Client: Which surface of the target does this nanobody cover? The target is a polymerase beta nucleotidyltransferase domain-containing protein from Clostridium beijerinckii.

Target sequence: MMDKNLLIMNLKNMMIGLCPDEKFNGISLYLFGSSIKAISSFKDIDIILIYNKKYNNINSIINLRKNMIEYWRKECDIVLDIILLDTCEEREVKFIKKTKAEIIYSK

Starting nanobody: QVQLVESGGGLVQAGGSLRLSCAASGSIFNLNRAGWYRQAPGKQRELVATIFGNGIIMYADSVKGRFTISRDNAKNTVYLQMNSLKPEDTAVYYCRHQYIRSAEDDDYWGQGTQVTVSS

Co-folded model of the target and the binder:
Amino acid sequence: MMDKNLLIMNLKNMMIGLCPDEKFNGISLYLFGSSIKAISSFKDIDIILIYNKKYNNINSIINLRKNMIEYWRKECDIVLDIILLDTCEEREVKFIKKTKAEIIYSK
Amino acid sequence: QVQLVESGGGLVQAGGSLRLSCAASGSIFNLNRAGWYRQAPGKQRELVATIFGNGIIMYADSVKGRFTISRDNAKNTVYLQMNSLKPEDTAVYYCRHQYIRSAEDDDYWGQGTQVTVSS
């Protein structure tokens, strides 16, 4: 059974492996949802990927999302549920503040 | 390819209501998000409301409490109910659907529908 600290470490390691130094500048990954300790009970892991579209095209971000899902599927049966917002959309919606999302990774 | 057909725009007096519809047709995949954007003359296009594939809904602060986004999955249609309309809501409204599929751009935009709110 995976606790929150192990989950955050695994997500961080995933992002380090998927995001080489020369790609994906201007992204950040956040964890949200308060029921984290029930993760091994088939509850989805809720994360949001925020990207600056000035430095990243949407096709690259969609492909990163696909690779994150595939990476995670190989590790366990728990579904990784990924929301995408660009930085302009986040400023308008304020998802991070409203959900009290916790940062995992930033580049 | 996905085609988005917007409807429901028009002219309305301040305090009035309009309902926008955005019907998706063509090759439909898993939805990441769908939403509504607007652009007033001389301004940047801005997010109004979005609904994510997992059911989470977010609104811009300027429309919260007045606008409601909803989705009919059976019809692949997203709605924006706009109540208590103000002259500052005057804009071209665009629907956006973003889908998940292998390695191609799955971000689609409608042609836009004019909403004009008179005082």
């Amino acid at each position: 059974m995976m606790d929150k600290n192990l989950l955050i470490m695994n997500l961080k390691n995933m992002m380090i492996g998927l995001c080489p130094d020369e790609k994906f500048n201007g992204i950040s990954l956040y964890l949200f949802g308060s029921s984290i300790k029930a993760i091994s009970s088939f509850k989805d892991i809720d994360i949001i990927l925020i990207y600056n579209k000035k430095y990243n095209n949407i096709n690259s971000i969609i492909n990163l999302r696909k690779n994150m899902i595939e990476y995670w599927r190989k590790e366990c049966d728990i579904v990784l549920d990924i929301i995408l917002l660009d930085t302009c959309e986040e400023r308008e919606v304020k998802f991070i503040k409203k959900t009290k999302a916790e940062i995992i990774y930033s580049k | 390819q996905v085609q988005l057909v917007e409807s429901g725009g028009g002219l309305v007096q301040a305090g009035g209501s309009l309902r926008l519809s955005c019907a998706a047709s063509g090759s439909i995949f898993n939805l990441n998000r769908a939403g509504w954007y607007r652009q007033a003359p001389g301004k940047q296009r801005e997010l109004v409301a979005t609904i994510f594939g997992n059911g989470i809904i977010m609104y811009a602060d300027s429309v919260k409490g007045r606008f409601t986004i909803s989705r009919d999955n059976a019809k692949n249609t997203v709605y924006l109910q706009m109540n208590s309309l103000k002259p500052e809501d005057t804009a071209v409204y665009y629907c956006r659907h973003q889908y998940i599929r292998s390695a191609e751009d799955d971000d689609y935009w409608g042609q836009g529908t004019q909403v004009t709110v008179s005082s």

Consultant: It covers a strand carrying Ile83, Leu84 and Leu85, with a helical stretch around Glu89, Val93 and Phe95 on one side and a helix bearing Asn59 and Arg65 on the other. Numbering runs sequentially along each chain, not by an antibody scheme. All structures and binding effects here are computed, not measured.

Client: Taking the starting nanobody as the current lead, what is the verdict on N54R with Q98V?

Consultant: Predicted to be strongly detrimental. The binder's Asn54, in CDR2, grazes the target's Asp46, Asp81 and Ile83, while its Gln98, in CDR3, grazes Ile58, Ile62 and Leu84. Arginine might seem suited to those aspartates, but the mutant has no reliable placement, and neither mutation can be blamed alone.

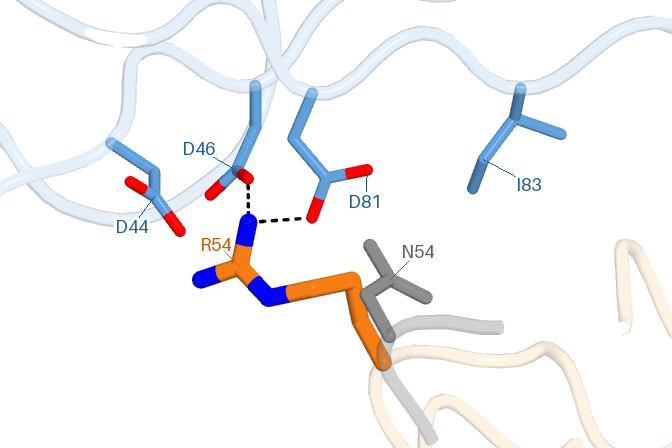
N54R near the target's Asp44, Asp46, Asp81 and Ile83, with the old side chain gray, the new one orange and target residues blue. In every panel, a dashed line is a polar contact in that particular model; the description keeps to bonds found in a majority of the models.

Client: Should N32K with F52S be considered a downgrade from the current lead?

Consultant: Yes, a predicted downgrade, again without a trustworthy pose. The binder's Phe52 rests against the target's Ile83, Leu85 and Phe95, and serine probably leaves that greasy patch uncovered. In CDR1, Asn32 skims the target's Arg65, Ile82 and Leu84, so lysine could also meet a like charge.

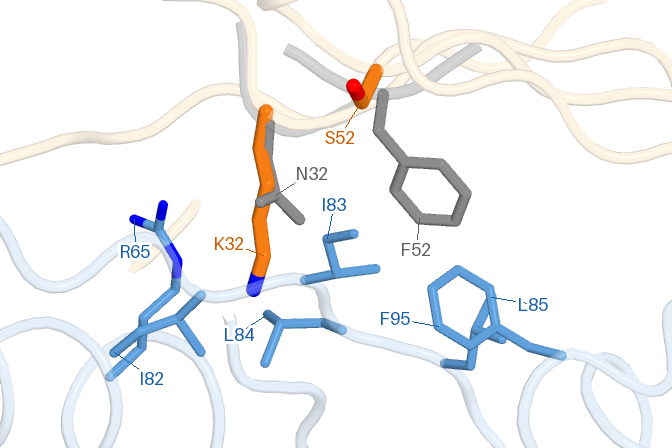
F52S and N32K laid onto the earlier pose, beside the target's Arg65, Ile82, Ile83, Leu84, Leu85 and Phe95.

Client: Quick check on S102Q: gain, loss, or wash?

Consultant: A predicted wash. Ser102 in CDR3 only brushes the target's Lys66, and glutamine finds no lasting partner. The binder's Tyr37 stops pressing against the target's Glu89, at no apparent cost.

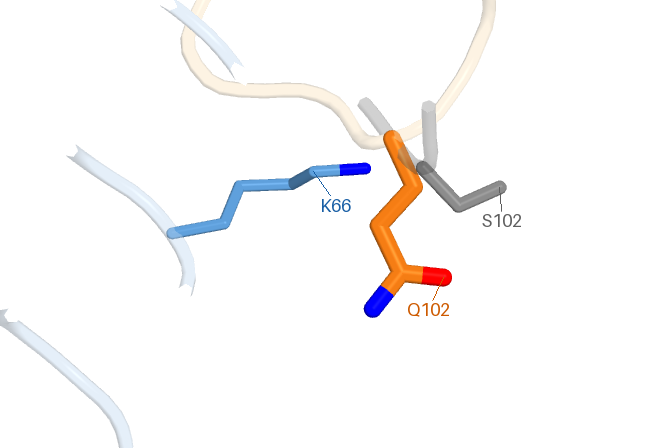
S102Q beside the target's Lys66.

Client: Does I56M with D107E improve binding?

Consultant: No, the prediction is a regression, with the pose uncertain. Ile56 in CDR2 sits against the target's Phe32 and Phe95, while Asp107 in CDR3 hardly reaches its Ile58. Flexible methionine may fit those rings less well than branched isoleucine, though the mutations are not separated.

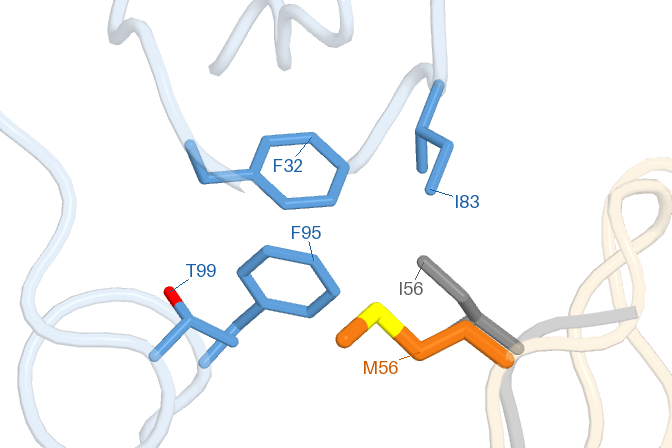
I56M with the target's Phe32, Ile83, Phe95 and Thr99.

Client: Does N54E enhance binding?

Consultant: No, it is expected to reduce binding, and no convincing pose emerges. The binder's Asn54 lies near the target's Asp46 and Asp81, which could repel glutamate. Since the arginine mutant also fares badly, size may matter as well as charge.

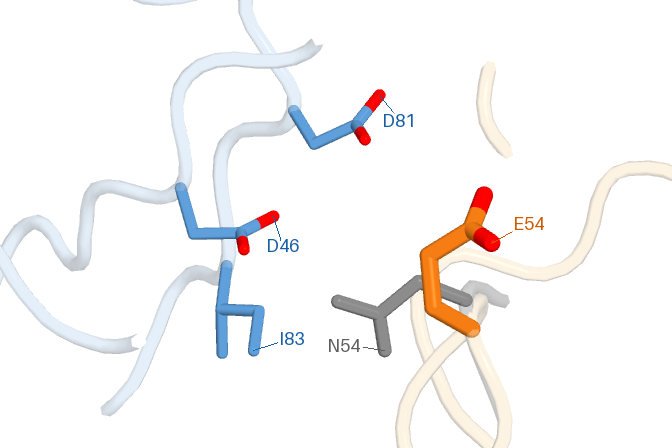
N54E with the target's Asp46, Asp81 and Ile83.

Client: Verdict on A103G with D105I?

Consultant: Highly beneficial in the predictions, and this mutant becomes the current lead. In CDR3, Asp105 lies against the target's Asn59, whereas Ile105 nestles against Ile58 and Leu84, plausibly a better hydrophobic match. Ala103 has no steady partner; Gly103 skims the target's Ile58, Asn59 and Ile62. The pose also shifts: the binder's Asn32 gains a hydrogen bond to the target's Leu84 backbone, and its Tyr37 switches its hydrogen bond from Glu89 to Glu92. The credit belongs to the pair.

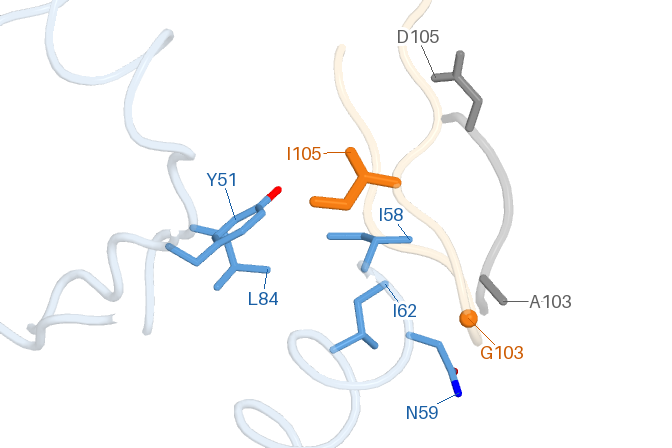
D105I and A103G, with the old binder laid onto the new pose, near the target's Tyr51, Ile58, Asn59, Ile62 and Leu84.

Client: Is G103W a downgrade from that lead?

Consultant: No, essentially a lateral move in the predictions, so glycine stays. Tryptophan makes the same glancing contact with the target's Ile58, Asn59 and Ile62, suggesting that this position has room but gains little from bulk.

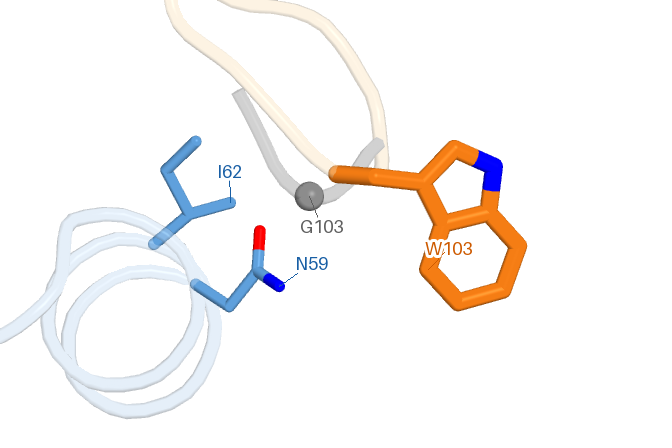
G103W beside the target's Asn59 and Ile62.

Client: N54L with Q98R: gain, loss, or wash?

Consultant: A large predicted loss, with no dependable pose. In the current lead, the binder's Asn54 leans on the target's Ile83, and its Gln98 hydrogen-bonds to Glu89. Leucine and arginine look compatible with those partners, so the old contacts don't explain the result.

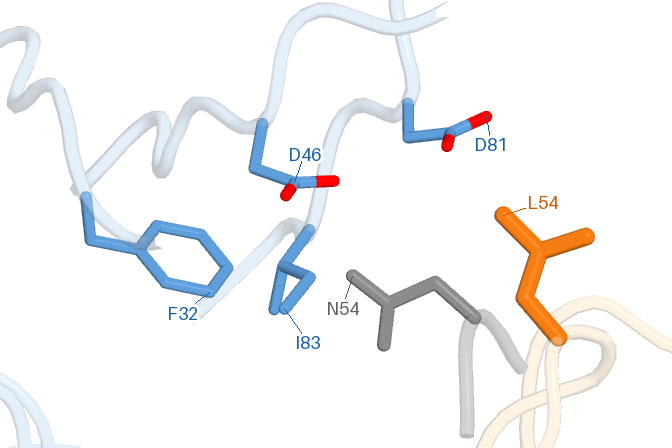
N54L with the target's Phe32, Asp46, Asp81 and Ile83.

Client: Does R96V with Q98N represent an improvement?

Consultant: No, a severe predicted regression, and the placement is unresolved. Both CDR3 residues hold the target's Glu89, Arg96 by a salt bridge and Gln98 by a hydrogen bond. Valine cannot form that bridge, and the shorter asparagine may fall out of reach.

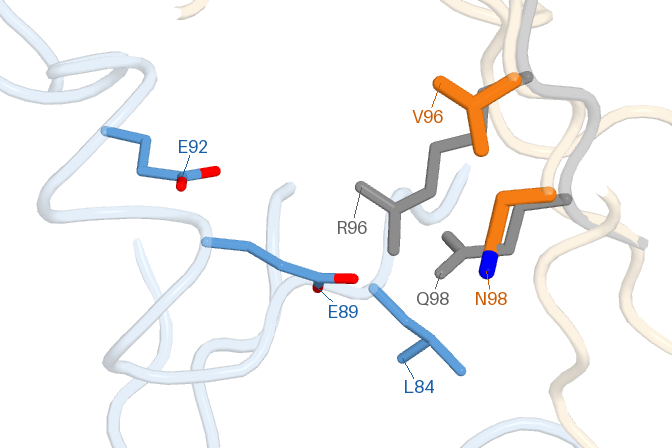
Q98N and R96V with the target's Leu84, Glu89 and Glu92.

Client: Does N32Y enhance binding?

Consultant: Yes, it is predicted to, and it joins the current lead. Like asparagine, the binder's Tyr32 hydrogen-bonds to the target's Leu84 backbone. The pose shifts, returning the binder's Tyr37 from Glu92 to Glu89 and bringing its Leu47 against Glu89, while its Arg33 leaves Leu85. The gain may come from this reseating, since the mutated residue keeps the same partner.

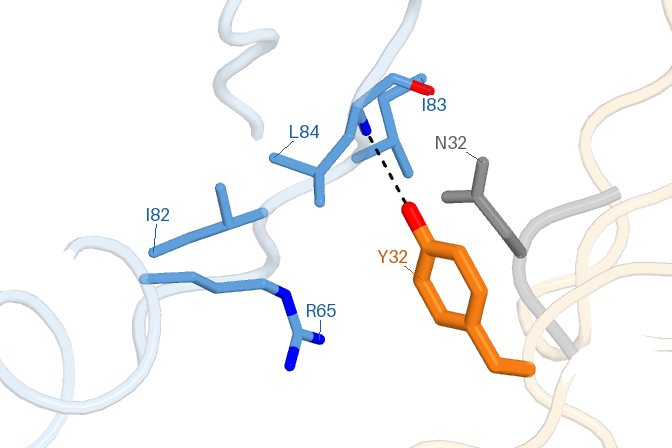
N32Y with the target's Arg65, Ile82, Ile83 and Leu84.

Client: Verdict on R33I with Y59L?

Consultant: Computed to be very detrimental. Arg33 in CDR1 forms a salt bridge with the target's Glu89, whereas isoleucine merely brushes Leu84 and Leu85. In CDR2, Tyr59 skims the target's Glu92, Val93 and Lys98, and Leu59 gains a backbone hydrogen bond to Lys98. The pose moves, and the binder's Tyr37 and Leu47 also let go of Glu89, which probably outweighs the new contacts.

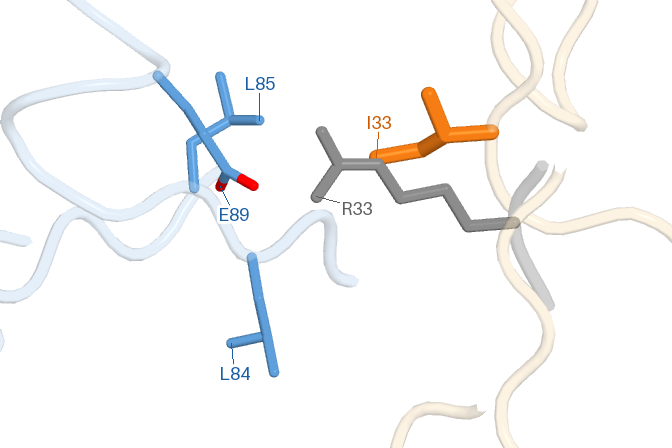
R33I with the target's Leu84, Leu85 and Glu89.

Client: Should R33I with Y59D count as a downgrade?

Consultant: Yes, a steep one by prediction, and without a credible pose. Aspartate might complement the target's nearby Lys98, but the binder again lacks Arg33 to pair with Glu89. That shared loss is the likeliest cause, though it is not isolated.

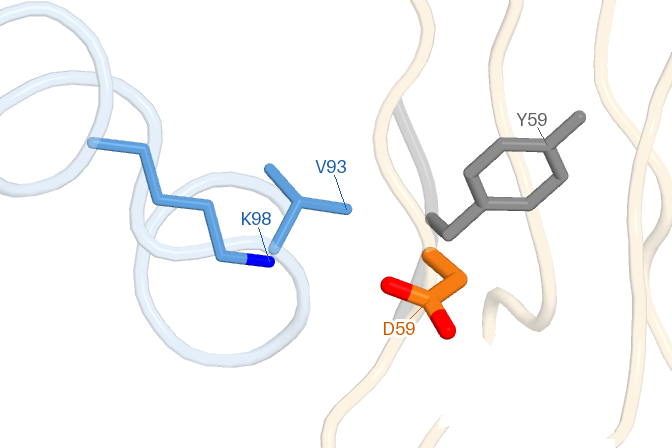
Y59D beside the target's Val93 and Lys98.

Client: F52Y with I105L: gain, loss, or wash?

Consultant: A predicted gain, and both mutations enter the current lead. The binder's Tyr52 keeps phenylalanine's contact with the target's Ile83 and adds a hydrogen bond to the Leu84 backbone. Leu105 lies against the target's Ile58 and Ile62, as Ile105 does by this stage. The added hydroxyl is an appealing explanation, but leucine may contribute too.

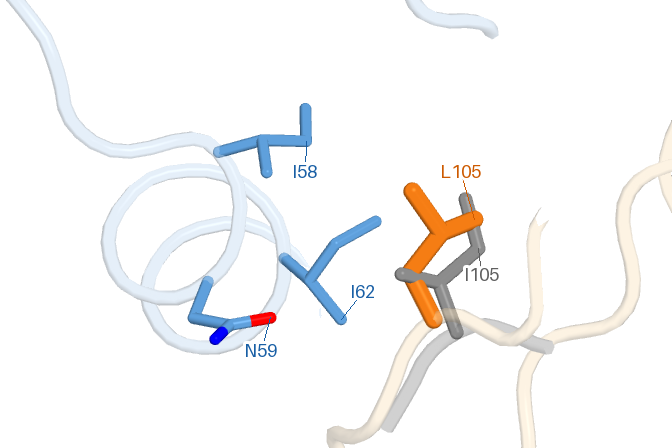
I105L with the target's Ile58, Asn59 and Ile62.

Client: Is M58L with L105N an improvement?

Consultant: No, a modelled regression. The binder's Leu58, in CDR2, meets the target's Leu85, Val93 and Phe95 just as methionine does, and Asn105 still touches Ile58 and Ile62. A polar amide probably suits those isoleucines poorly. The binder's Asn54 also stops resting against the target's Asp81.

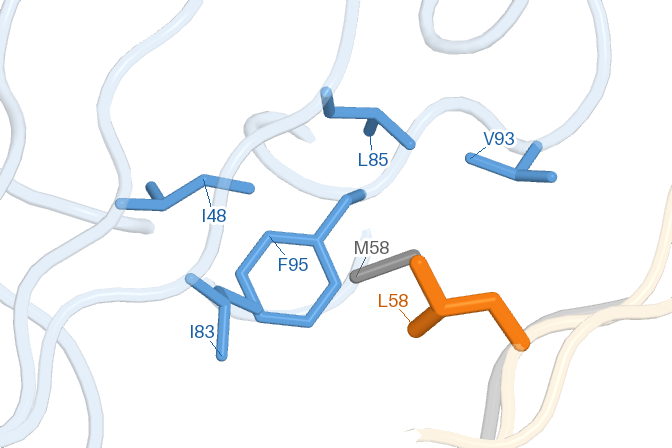
M58L with the target's Ile48, Ile83, Leu85, Val93 and Phe95.

Client: Does Y59H with L105R enhance binding?

Consultant: No, predicted binding falls sharply. The binder's His59 keeps the backbone hydrogen bond that Tyr59 now makes to the target's Lys98. Arg105 retains the target's Ile58 but loses Ile62, so a charge on this hydrophobic patch is the more likely culprit.

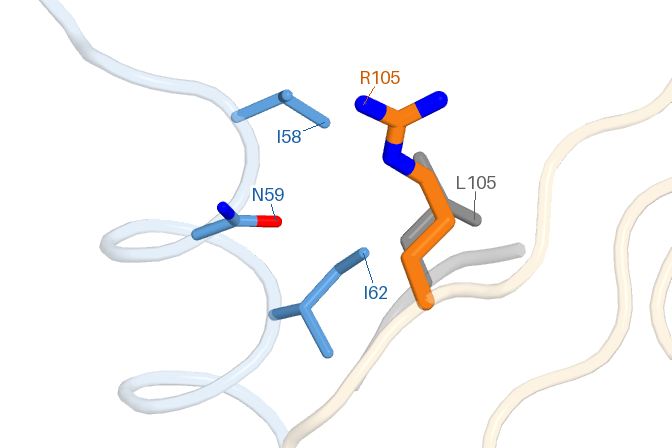
L105R with the target's Ile58, Asn59 and Ile62.

Client: Verdict on R33G with G103L?

Consultant: Predicted to be heavily detrimental. Where Gly103 grazes the target's Ile62, Asn63 and Lys66, leucine settles against Lys66, Ile69 and Glu70, and the binder's Glu104 gains a salt bridge to Lys66. But Gly33 gives up arginine's bridge to the target's Glu89, while the binder's Tyr52 loses its bond to Leu84 and its Ile100 leaves Ile62. The new peripheral contacts apparently cannot compensate.

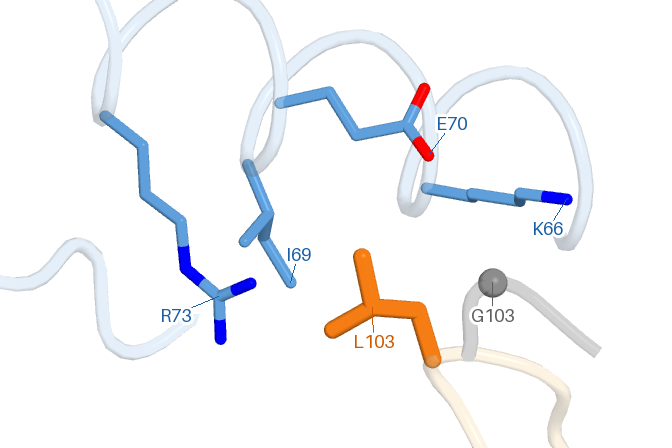
G103L, with the old binder laid onto the new pose, near the target's Lys66, Ile69, Glu70 and Arg73.

Client: Which design comes out best overall?

Consultant: The one carrying N32Y, F52Y, A103G and D105L, the last reached by way of isoleucine. It is predicted to bind far better than the start, and its interface is modelled with confidence.

Final nanobody: QVQLVESGGGLVQAGGSLRLSCAASGSIFNLYRAGWYRQAPGKQRELVATIYGNGIIMYADSVKGRFTISRDNAKNTVYLQMNSLKPEDTAVYYCRHQYIRSGELDDYWGQGTQVTVSS

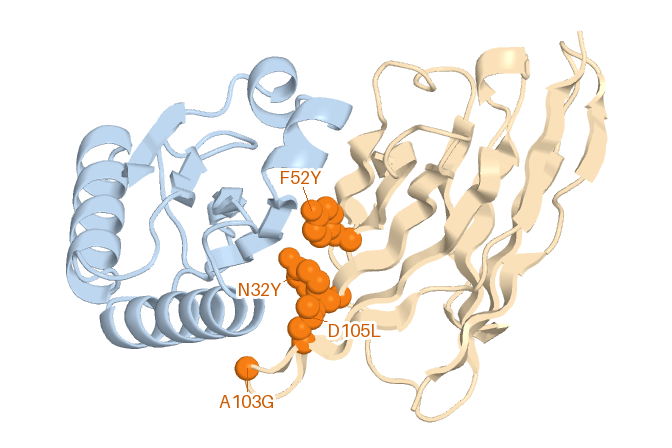
The whole final complex, with the target pale blue, the binder pale orange and side chains that differ from the start as orange spheres.

Client: So what does this target want from a binder?

Consultant: The predictions favor surrounding the target's Glu89 with positive charges and hydrogen-bond donors, here the binder's Arg33, Arg96 and Tyr37. They favor tyrosines at binder positions 32 and 52, both bonding to the target's Leu84 backbone, and small, neutral Asn54, which bonds to Asp81.

They also favor hydrophobic cover on either side. The binder's Ile56 and Met58 span the target's Phe32, Ile83, Leu85, Val93 and Phe95, while Leu105 and Ile100 cover the helix around Ile62. The framework helps too, with Leu47 against the target's Val93 and Asp61 pairing with its Lys94 and Lys98. Binder positions 102 and 103 appear tolerant.

The predictions argue against removing either arginine, replacing Asn54 or Gln98, shrinking the ring at 52, or putting a polar or charged side chain at 105. Apart from N54E, those warnings rest on paired mutations, so they remain inferences.